# Reading a minibinder's interface with a DUF177 protein

The target is a DUF177 domain-containing protein from Acidobacteriota: MIDLAQLPPEGATASGAAASLDLGDGTVLRDASWRVRVLPSDGDYFLEVKGAAVWEGACSRCLEPLDLSLELESRFLGSRDAALVSGGNHVIGSQDLDVVFLPEPAVDEEALAVEHFQLHAPMHPLCREDCAGLCPQCGKNWNKGPCSCRPDIVKEPGALAKALSGLKLNLEGD

The starting design is a 67-residue minibinder: QRRRYYRRYLIRRLFKQFRENFKEMFKLHRKYFKKFPKKGGSFLGRSFLLEFLAMFEKFMKRLRRLL

Folding the sequences together gives this model.
């Protein structure tokens, strides 16, 4: 717990670690550690959240077991003045700087770390950037070689694939 | 309690993460389709749908925690 009302001019740092960290969304991280630093900034606060953990799961395409090292680093401005953030965080230009309201005169460093680990936990983990995935008919891992399966059914692309192709997501030039 | 603004910040970051992951999944789907055109659309359509549903489930679990 970092007390904002008694924050020294050089700021404050708090850290923690857990062999097992439950994120509250069904994700449990292994060997988690975090550090939160708070600096006074012209009546507001600069916050830096750093952390590291191991995520255990499977590749989203080929389903092979996968351990990922998670490293997070988030920086944002916090204000005790709700009026300063009532319009949201607006950063004009090339940077995406977030400004948030701090509803309490203290920072719970573990709770803050859990929230940021959740944002950094992988949503579509891959064993490799170009994972070929599994054959949908026989289940062979195409990263390990081709299969001899042929489509037994001549069909148009699935409705979802057609719909997604028409979305114009600006993914050209891949 | 900071529910009005900090929770809004976390939800915005979650949607940004989801959108970015969807774009990457779509790029990989297109790349694979170009590399193996003989695989047919039904193979890739089914695989893409299953991948998307798994990602969407993770997104929904995280969103429910923030709400």
């Amino acid at each position: 717990m970092i007390d904002l009302a008694q924050l020294p001019p050089e700021g404050a740092t708090a850290s923690g670690a857990a062999a097992s960290l439950d994120l509250g969304d069904g994700t449990v991280l292994r060997d988690a550690s975090w550090r939160v630093r708070v600096l006074p900034s012209d009546g507001d606060y600069f916050l830096e959240v750093k952390g590291a953990a191991v995520w255990e799961g499977a590749c989203s395409r080929c389903l092979e077991p996968l351990d990922l090292s998670l490293e997070l680093e988030s920086r944002f401005l916090g204000s005790r003045d709700a009026a300063l953030v009532s319009g949201g965080n607006h950063v004009i230009g090339s940077q995406d700087l977030d400004v948030v309201f701090l509803p309490e005169p203290a920072v719970d460093e573990e709770a803050l770390a859990v929230e940021h680990f959740q944002l950094h936990a992988p949503m579509h983990p891959l064993c490799r950037e170009d994972c070929a995935g599994l054959c949908p008919q026989c289940g062979k891992n195409w990263n390990k070689g081709p299969c001899s399966c042929r489509p037994d059914i001549v069909k148009e692309p699935g409705a979802l694939a057609k719909a997604l192709s028409g979305l114009k997501l600006n993914l050209e030039g891949d | 309690q900071r529910r009005r603004y900090y929770r809004r910040y976390l939800i915005r970051r979650l949607f940004k993460q989801f959108r970015e992951n969807f774009k990457e999944m779509f790029k990989l789907h297109r790349k694979y389709f170009k590399k193996f055109p003989k695989k047919g659309g039904s193979f890739l359509g089914r695989s893409f749908l299953l991948e998307f549903l798994a990602m969407f489930e993770k997104f929904m679990k995280r969103l429910r925690r923030l709400l």

The binder's two helices lie across the target's strand residue Val100, helical Glu115 and Leu119, and loops bearing Asp25, Arg61 and Ala121 through His124. All structures and binding effects here are computed, and none is an experimental finding. Each mutant carries replacements in the binder and is compared with the template, the best design so far.

## Mutant 1

Problem: What does Tyr6→Met + Leu10→Asp + Arg12→Asn + Leu28→Gln do?

Solution: The predicted effect is negative. In the first helix, Met6 gives up tyrosine's hydrogen bond to target His116, Asn12 loses a salt bridge to target Asp98, and Asp10 puts negative charge beside target Glu115. Repulsion and lost polar contacts may both contribute.

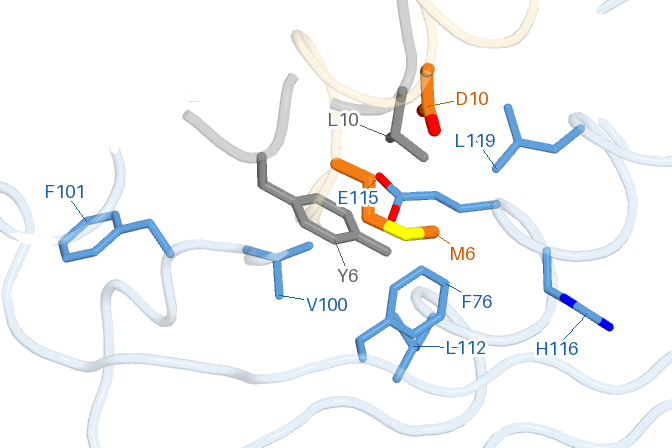
Tyr6→Met and Leu10→Asp near target Val100, Glu115 and Leu119, with old side chains gray, new ones orange and target residues blue. The close-ups each come from a single predicted structure, whose polar contacts are dashed; the discussion ignores those that don't recur across predictions.

## Mutant 2

Problem: How does Met25→Thr + Met55→Phe fare?

Solution: The predicted effect is strongly negative, and no reliable pose emerges. The methionines, one on each helix, rest against target His124, with Met55 also touching target Met123. Their flexible chains may fit this loop better than short threonine or rigid phenylalanine.

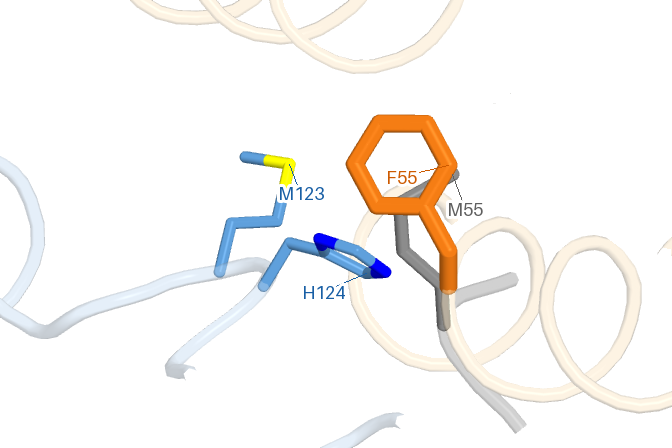
Met55→Phe beside target Met123 and His124.

## Mutant 3

Problem: What follows from Lys27→Tyr + Ser42→Tyr?

Solution: The predicted effect is neutral. Neither original residue touches the target steadily. Tyr42 reaches target Pro157 and the pose shifts, without net benefit.

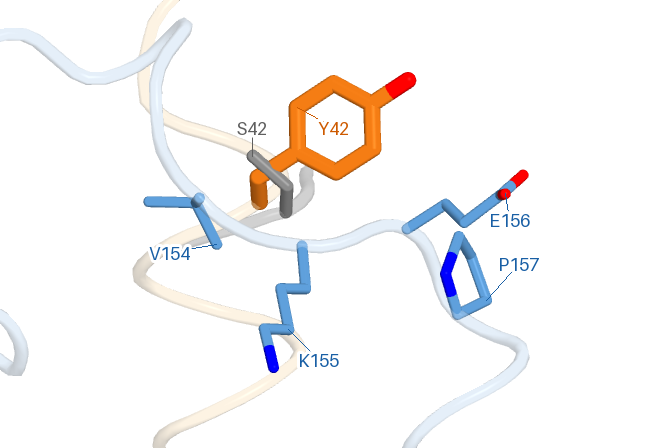
Ser42→Tyr near target Val154 and Pro157, with the old binder overlaid on the new pose.

## Mutant 4

Problem: What about Arg2→Leu + Leu14→Met + Leu28→Ile + Phe43→Gly?

Solution: The prediction is essentially unchanged. Ile28 keeps leucine's contacts with target Arg61 and Asp130, as suits a similar side chain, while Met14 only grazes target Met123. Positions 2 and 43 have little contact to lose.

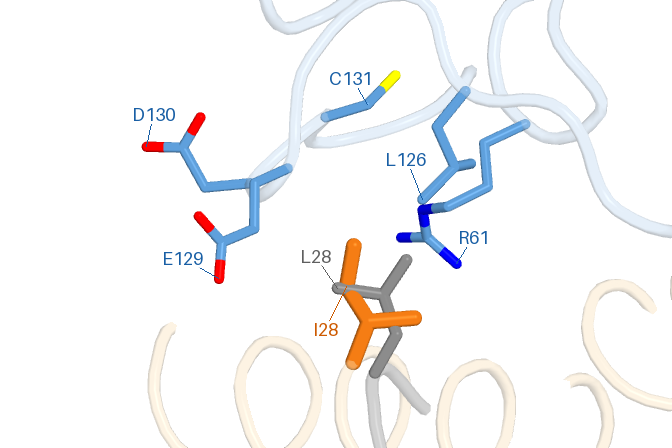
Leu28→Ile near target Arg61, Asp130 and Cys131.

## Mutant 5

Problem: How does Lys39→Tyr + Lys58→Ser compare?

Solution: The predicted effect is neutral. On the second helix, Tyr39 keeps contact with target Trp142 and hydrogen-bonds to the target's Cys149 backbone. Short Ser58 loses lysine's bond to the target's Met123 backbone, so gain and loss may cancel.

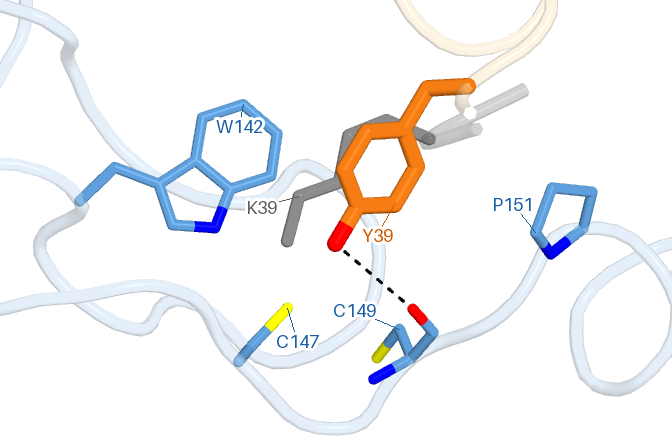
Lys39→Tyr near target Trp142 and Cys149.

## Mutant 6

Problem: What happens with Arg12→Trp + Glu51→Leu + Phe59→His + Arg62→Met?

Solution: A strongly negative effect is predicted, with no dependable pose. In the template, Arg12, Glu51 and Arg62 pair with target Asp98, Arg61 and Asp25 respectively, and Phe59 touches target Met123. Removing these charges together plausibly costs too much, though no single replacement can be blamed.

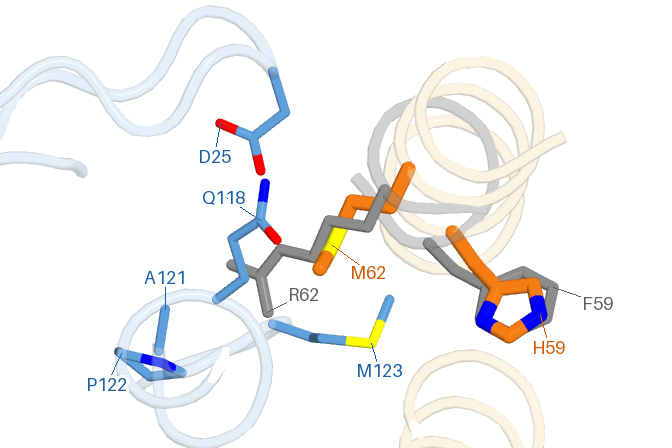
Arg62→Met and Phe59→His near target Asp25 and Ala121 through Met123.

## Mutant 7

Problem: Where does Tyr9→Arg + Phe26→Val + Phe48→Trp + Glu51→Asp lead?

Solution: The predicted effect is strongly negative, and the binder's placement is uncertain. Tyr9's ring lies against target Val100 and His116, where arginine may fit poorly, and Asp51 shortens the acid facing target Arg61. Neither phenylalanine contacts the target steadily, so replacing them might instead disturb the binder's fold.

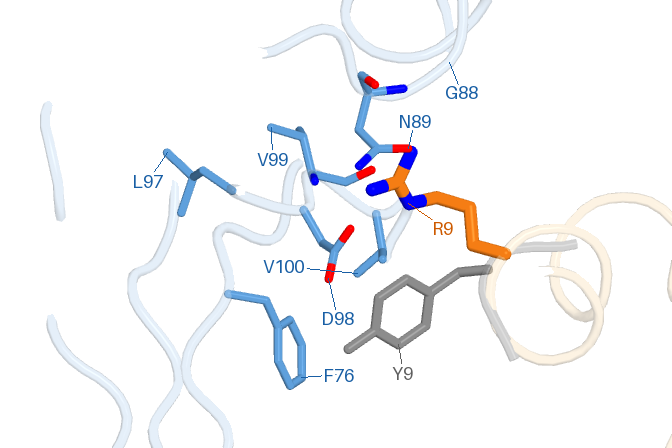
Tyr9→Arg near target Phe76, Asp98 and Val100, with the mutant overlaid on the template's pose.

## Mutant 8

Problem: What comes of Arg4→Phe + Asn21→Glu?

Solution: The predicted effect is positive, and this mutant becomes the template. Asn21, in the first helix, simply rests against target His124. As the pose shifts, the longer Glu21 lies against target Pro122 and Met123 and hydrogen-bonds to the backbone of Met123 and His124. A carboxylate suits exposed backbone NH groups, making this the likelier explanation, although Phe4, without steady target contact, is not tested separately.

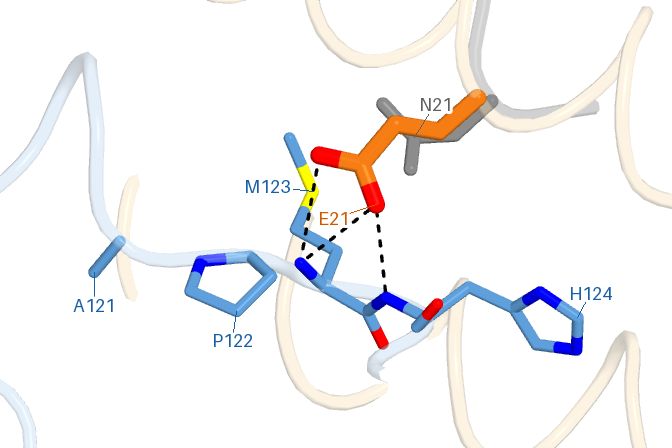
Asn21→Glu beside target Ala121 through His124.

## Mutant 9

Problem: What does Tyr5→Leu + Arg19→Glu + Glu21→Ile + Arg62→Leu do?

Solution: The prediction turns strongly negative. Ile21 cannot make glutamate's backbone bonds. Leu62 loses arginine's salt bridge to target Asp25 and its bonds to the backbone of target Gln118, Ala121 and Pro122. Binder Gln17 and Phe18 also leave target Met123, suggesting a loosened hold that Leu5's contact with target Val85 cannot offset.

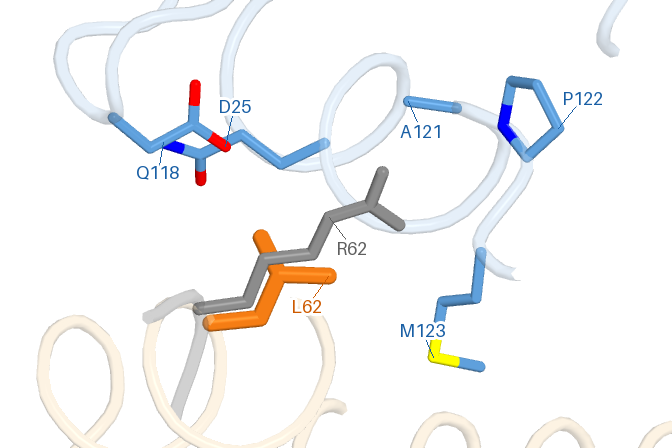
Arg62→Leu near target Asp25, Gln118 and Pro122.

## Mutant 10

Problem: How does Tyr6→Arg + Arg19→Leu + Leu28→Ser + Tyr32→Arg fare?

Solution: The predicted effect is neutral. Arg6 forms a salt bridge with target Glu115, Ser28 hydrogen-bonds to target Arg61, and Arg32 bonds to the target's Ala132 backbone. However, Arg32 brings like charge near Arg61, and binder Gln17 loses backbone bonds in the shifted pose, perhaps balancing the gains.

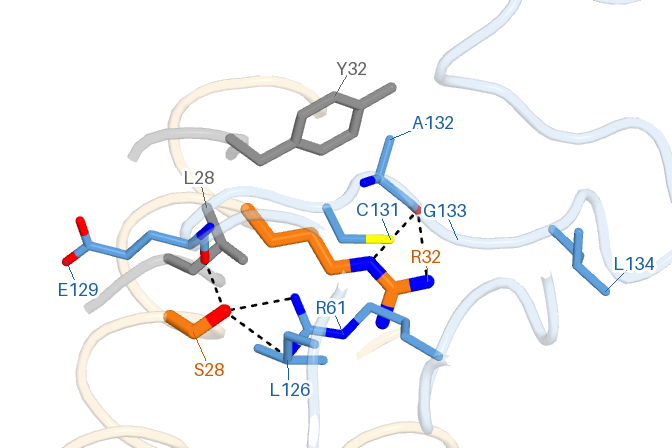
Tyr32→Arg and Leu28→Ser near target Arg61, Glu129 and Ala132.

## Mutant 11

Problem: What follows from Tyr9→Pro + Glu51→Ala?

Solution: The predicted effect is neutral. Pro9, a poor helix former, loses contact with target Val100 and His116, and Ala51 loses the salt bridge to target Arg61. The pose shifts, and binder Arg13 and Lys31 pair with target Asp98 and Asp130, which may compensate. Neither original residue appears indispensable.

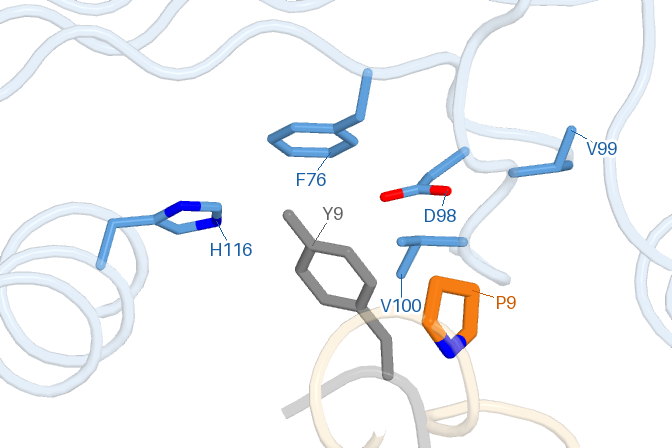
Tyr9→Pro near target Asp98, Val100 and His116.

## Mutant 12

Problem: What about Tyr5→Trp + Arg19→Ile + Ser42→Arg + Arg65→Lys?

Solution: No appreciable effect is predicted. The larger Trp5 settles against target Phe101. Lys65 keeps arginine's bond to the target's Leu23 backbone but loses the one to target Gln118. These peripheral positions seem tolerant.

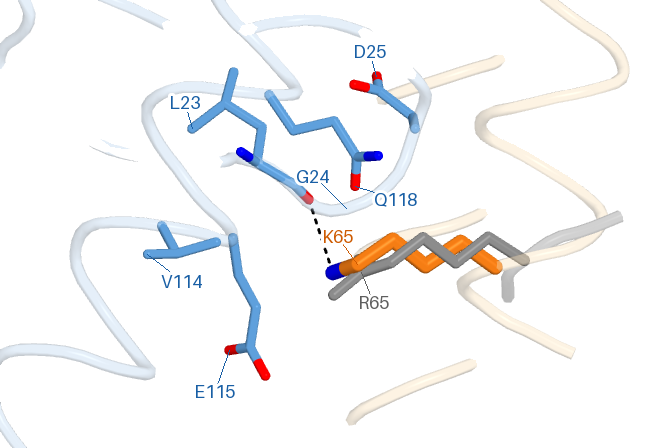
Arg65→Lys near target Leu23, Gly24 and Gln118.

## Mutant 13

Problem: How does Tyr32→Trp + Arg62→Trp compare?

Solution: Here the predicted effect is negative. Trp32 adds a bond to the target's Ala132 backbone. Trp62 still touches target Asp25 but loses the salt bridge and backbone bonds, suggesting that bulk cannot substitute for arginine's charge and hydrogen donors.

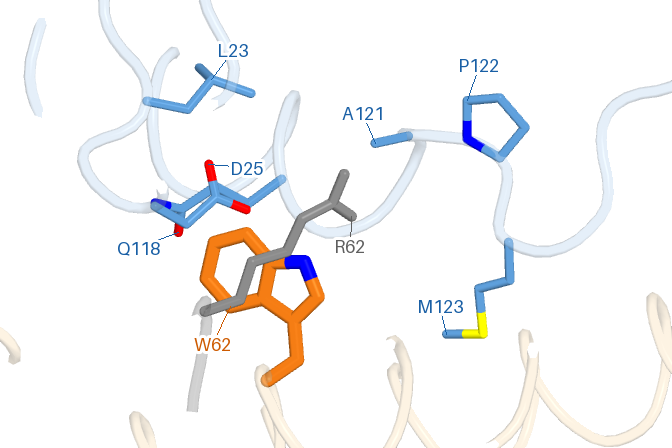
Arg62→Trp near target Asp25, Gln118 and Ala121.

## Mutant 14

Problem: What happens with Leu28→Phe + Glu51→Leu?

Solution: The predicted effect is strongly negative. Leu51 loses the polar bonds to target Arg61 and His124, while Phe28 takes up contact with target Ala132 and binder Tyr32 loses it. Since Ala51 is tolerated in mutant 11, the missing salt bridge alone seems insufficient. Nonpolar bulk around Arg61 may be the difficulty.

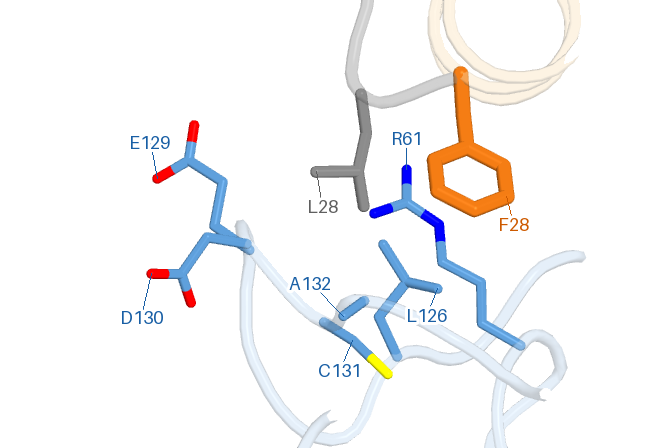
Leu28→Phe near target Arg61, Asp130 and Ala132.

## Mutant 15

Problem: What comes of Tyr5→Thr + Tyr32→Arg + Ser42→Lys + Gly45→Glu?

Solution: A positive effect is predicted, making this the new template. Arg32 bonds to the target's Ala132 backbone despite nearby Arg61, and the shifted pose brings binder Tyr9 against target Phe76. Thr5 only brushes the target. Lys42 and Glu45 make no steady contact but might stabilize the second helix. Arg32 also appears in neutral mutant 10, so it cannot take sole credit.

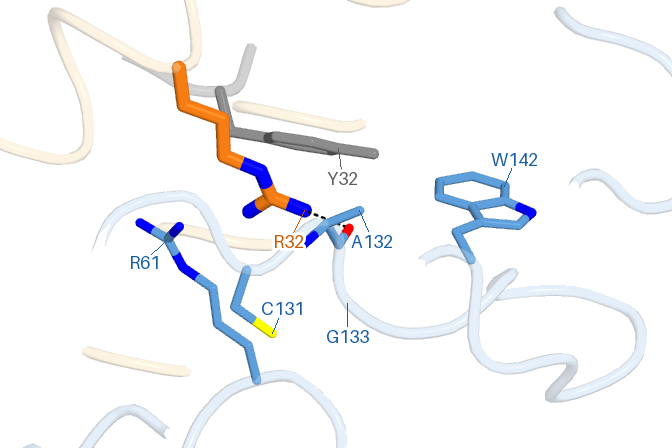
Tyr32→Arg near target Arg61, Ala132 and Trp142.

## Mutant 16

Problem: What does Lys39→Asp + Glu51→Asp do?

Solution: The predicted effect is negative. Position 39 has no steady target contact before or after. The shorter Asp51 keeps the salt bridge to target Arg61 but loses the hydrogen bond to target His124. Reach may matter, though Asp39 could also contribute.

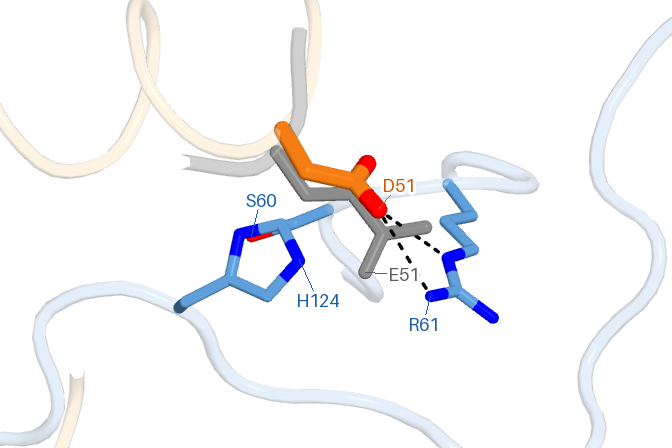
Glu51→Asp near target Ser60, Arg61 and His124.

## What the target asks of a binder

The best design is mutant 15, carrying Arg4→Phe + Asn21→Glu + Tyr5→Thr + Tyr32→Arg + Ser42→Lys + Gly45→Glu. It has a confidently modelled interface and is predicted to be far better than the start.

Its sequence is: QRRFTYRRYLIRRLFKQFREEFKEMFKLHRKRFKKFPKKGGKFLERSFLLEFLAMFEKFMKRLRRLL

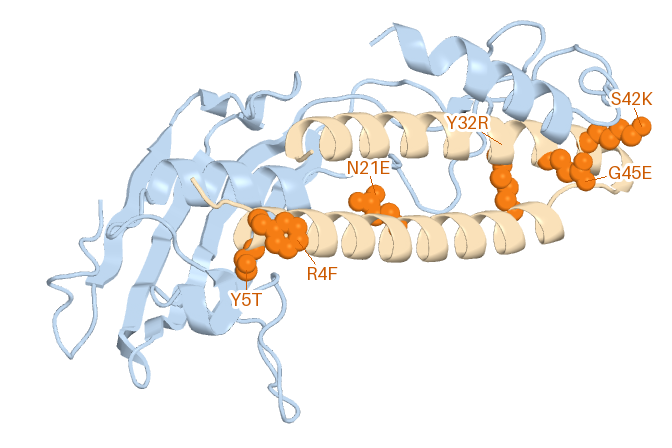
The final complex, with the target pale blue, the binder pale orange and side chains that differ from the start as orange spheres.

The predictions favor holding the target's Ala121 to His124 loop by both backbone and side chains. Binder Gln17, Glu21, Lys58 and Arg62 supply long polar groups for the backbone, while Phe18, Met25, Met55 and Phe59 provide nonpolar cover for target Met123 and His124.

Around this center, the favored design pairs Arg62 with target Asp25, Arg12 with target Asp98, and Glu51 with target Arg61 and His124. Tyr6 and Tyr9 cover target Val100, and Arg32 reaches the target's Ala132 backbone, though these three positions accept some alternatives.

Because replacements come in groups, the cautions are inferences. The predictions argue against uncharged residues at 62, leucine or aspartate at 51, an acid near target Glu115, a bulky ring at 28, and exchanging Met25 and Met55 together for threonine and phenylalanine.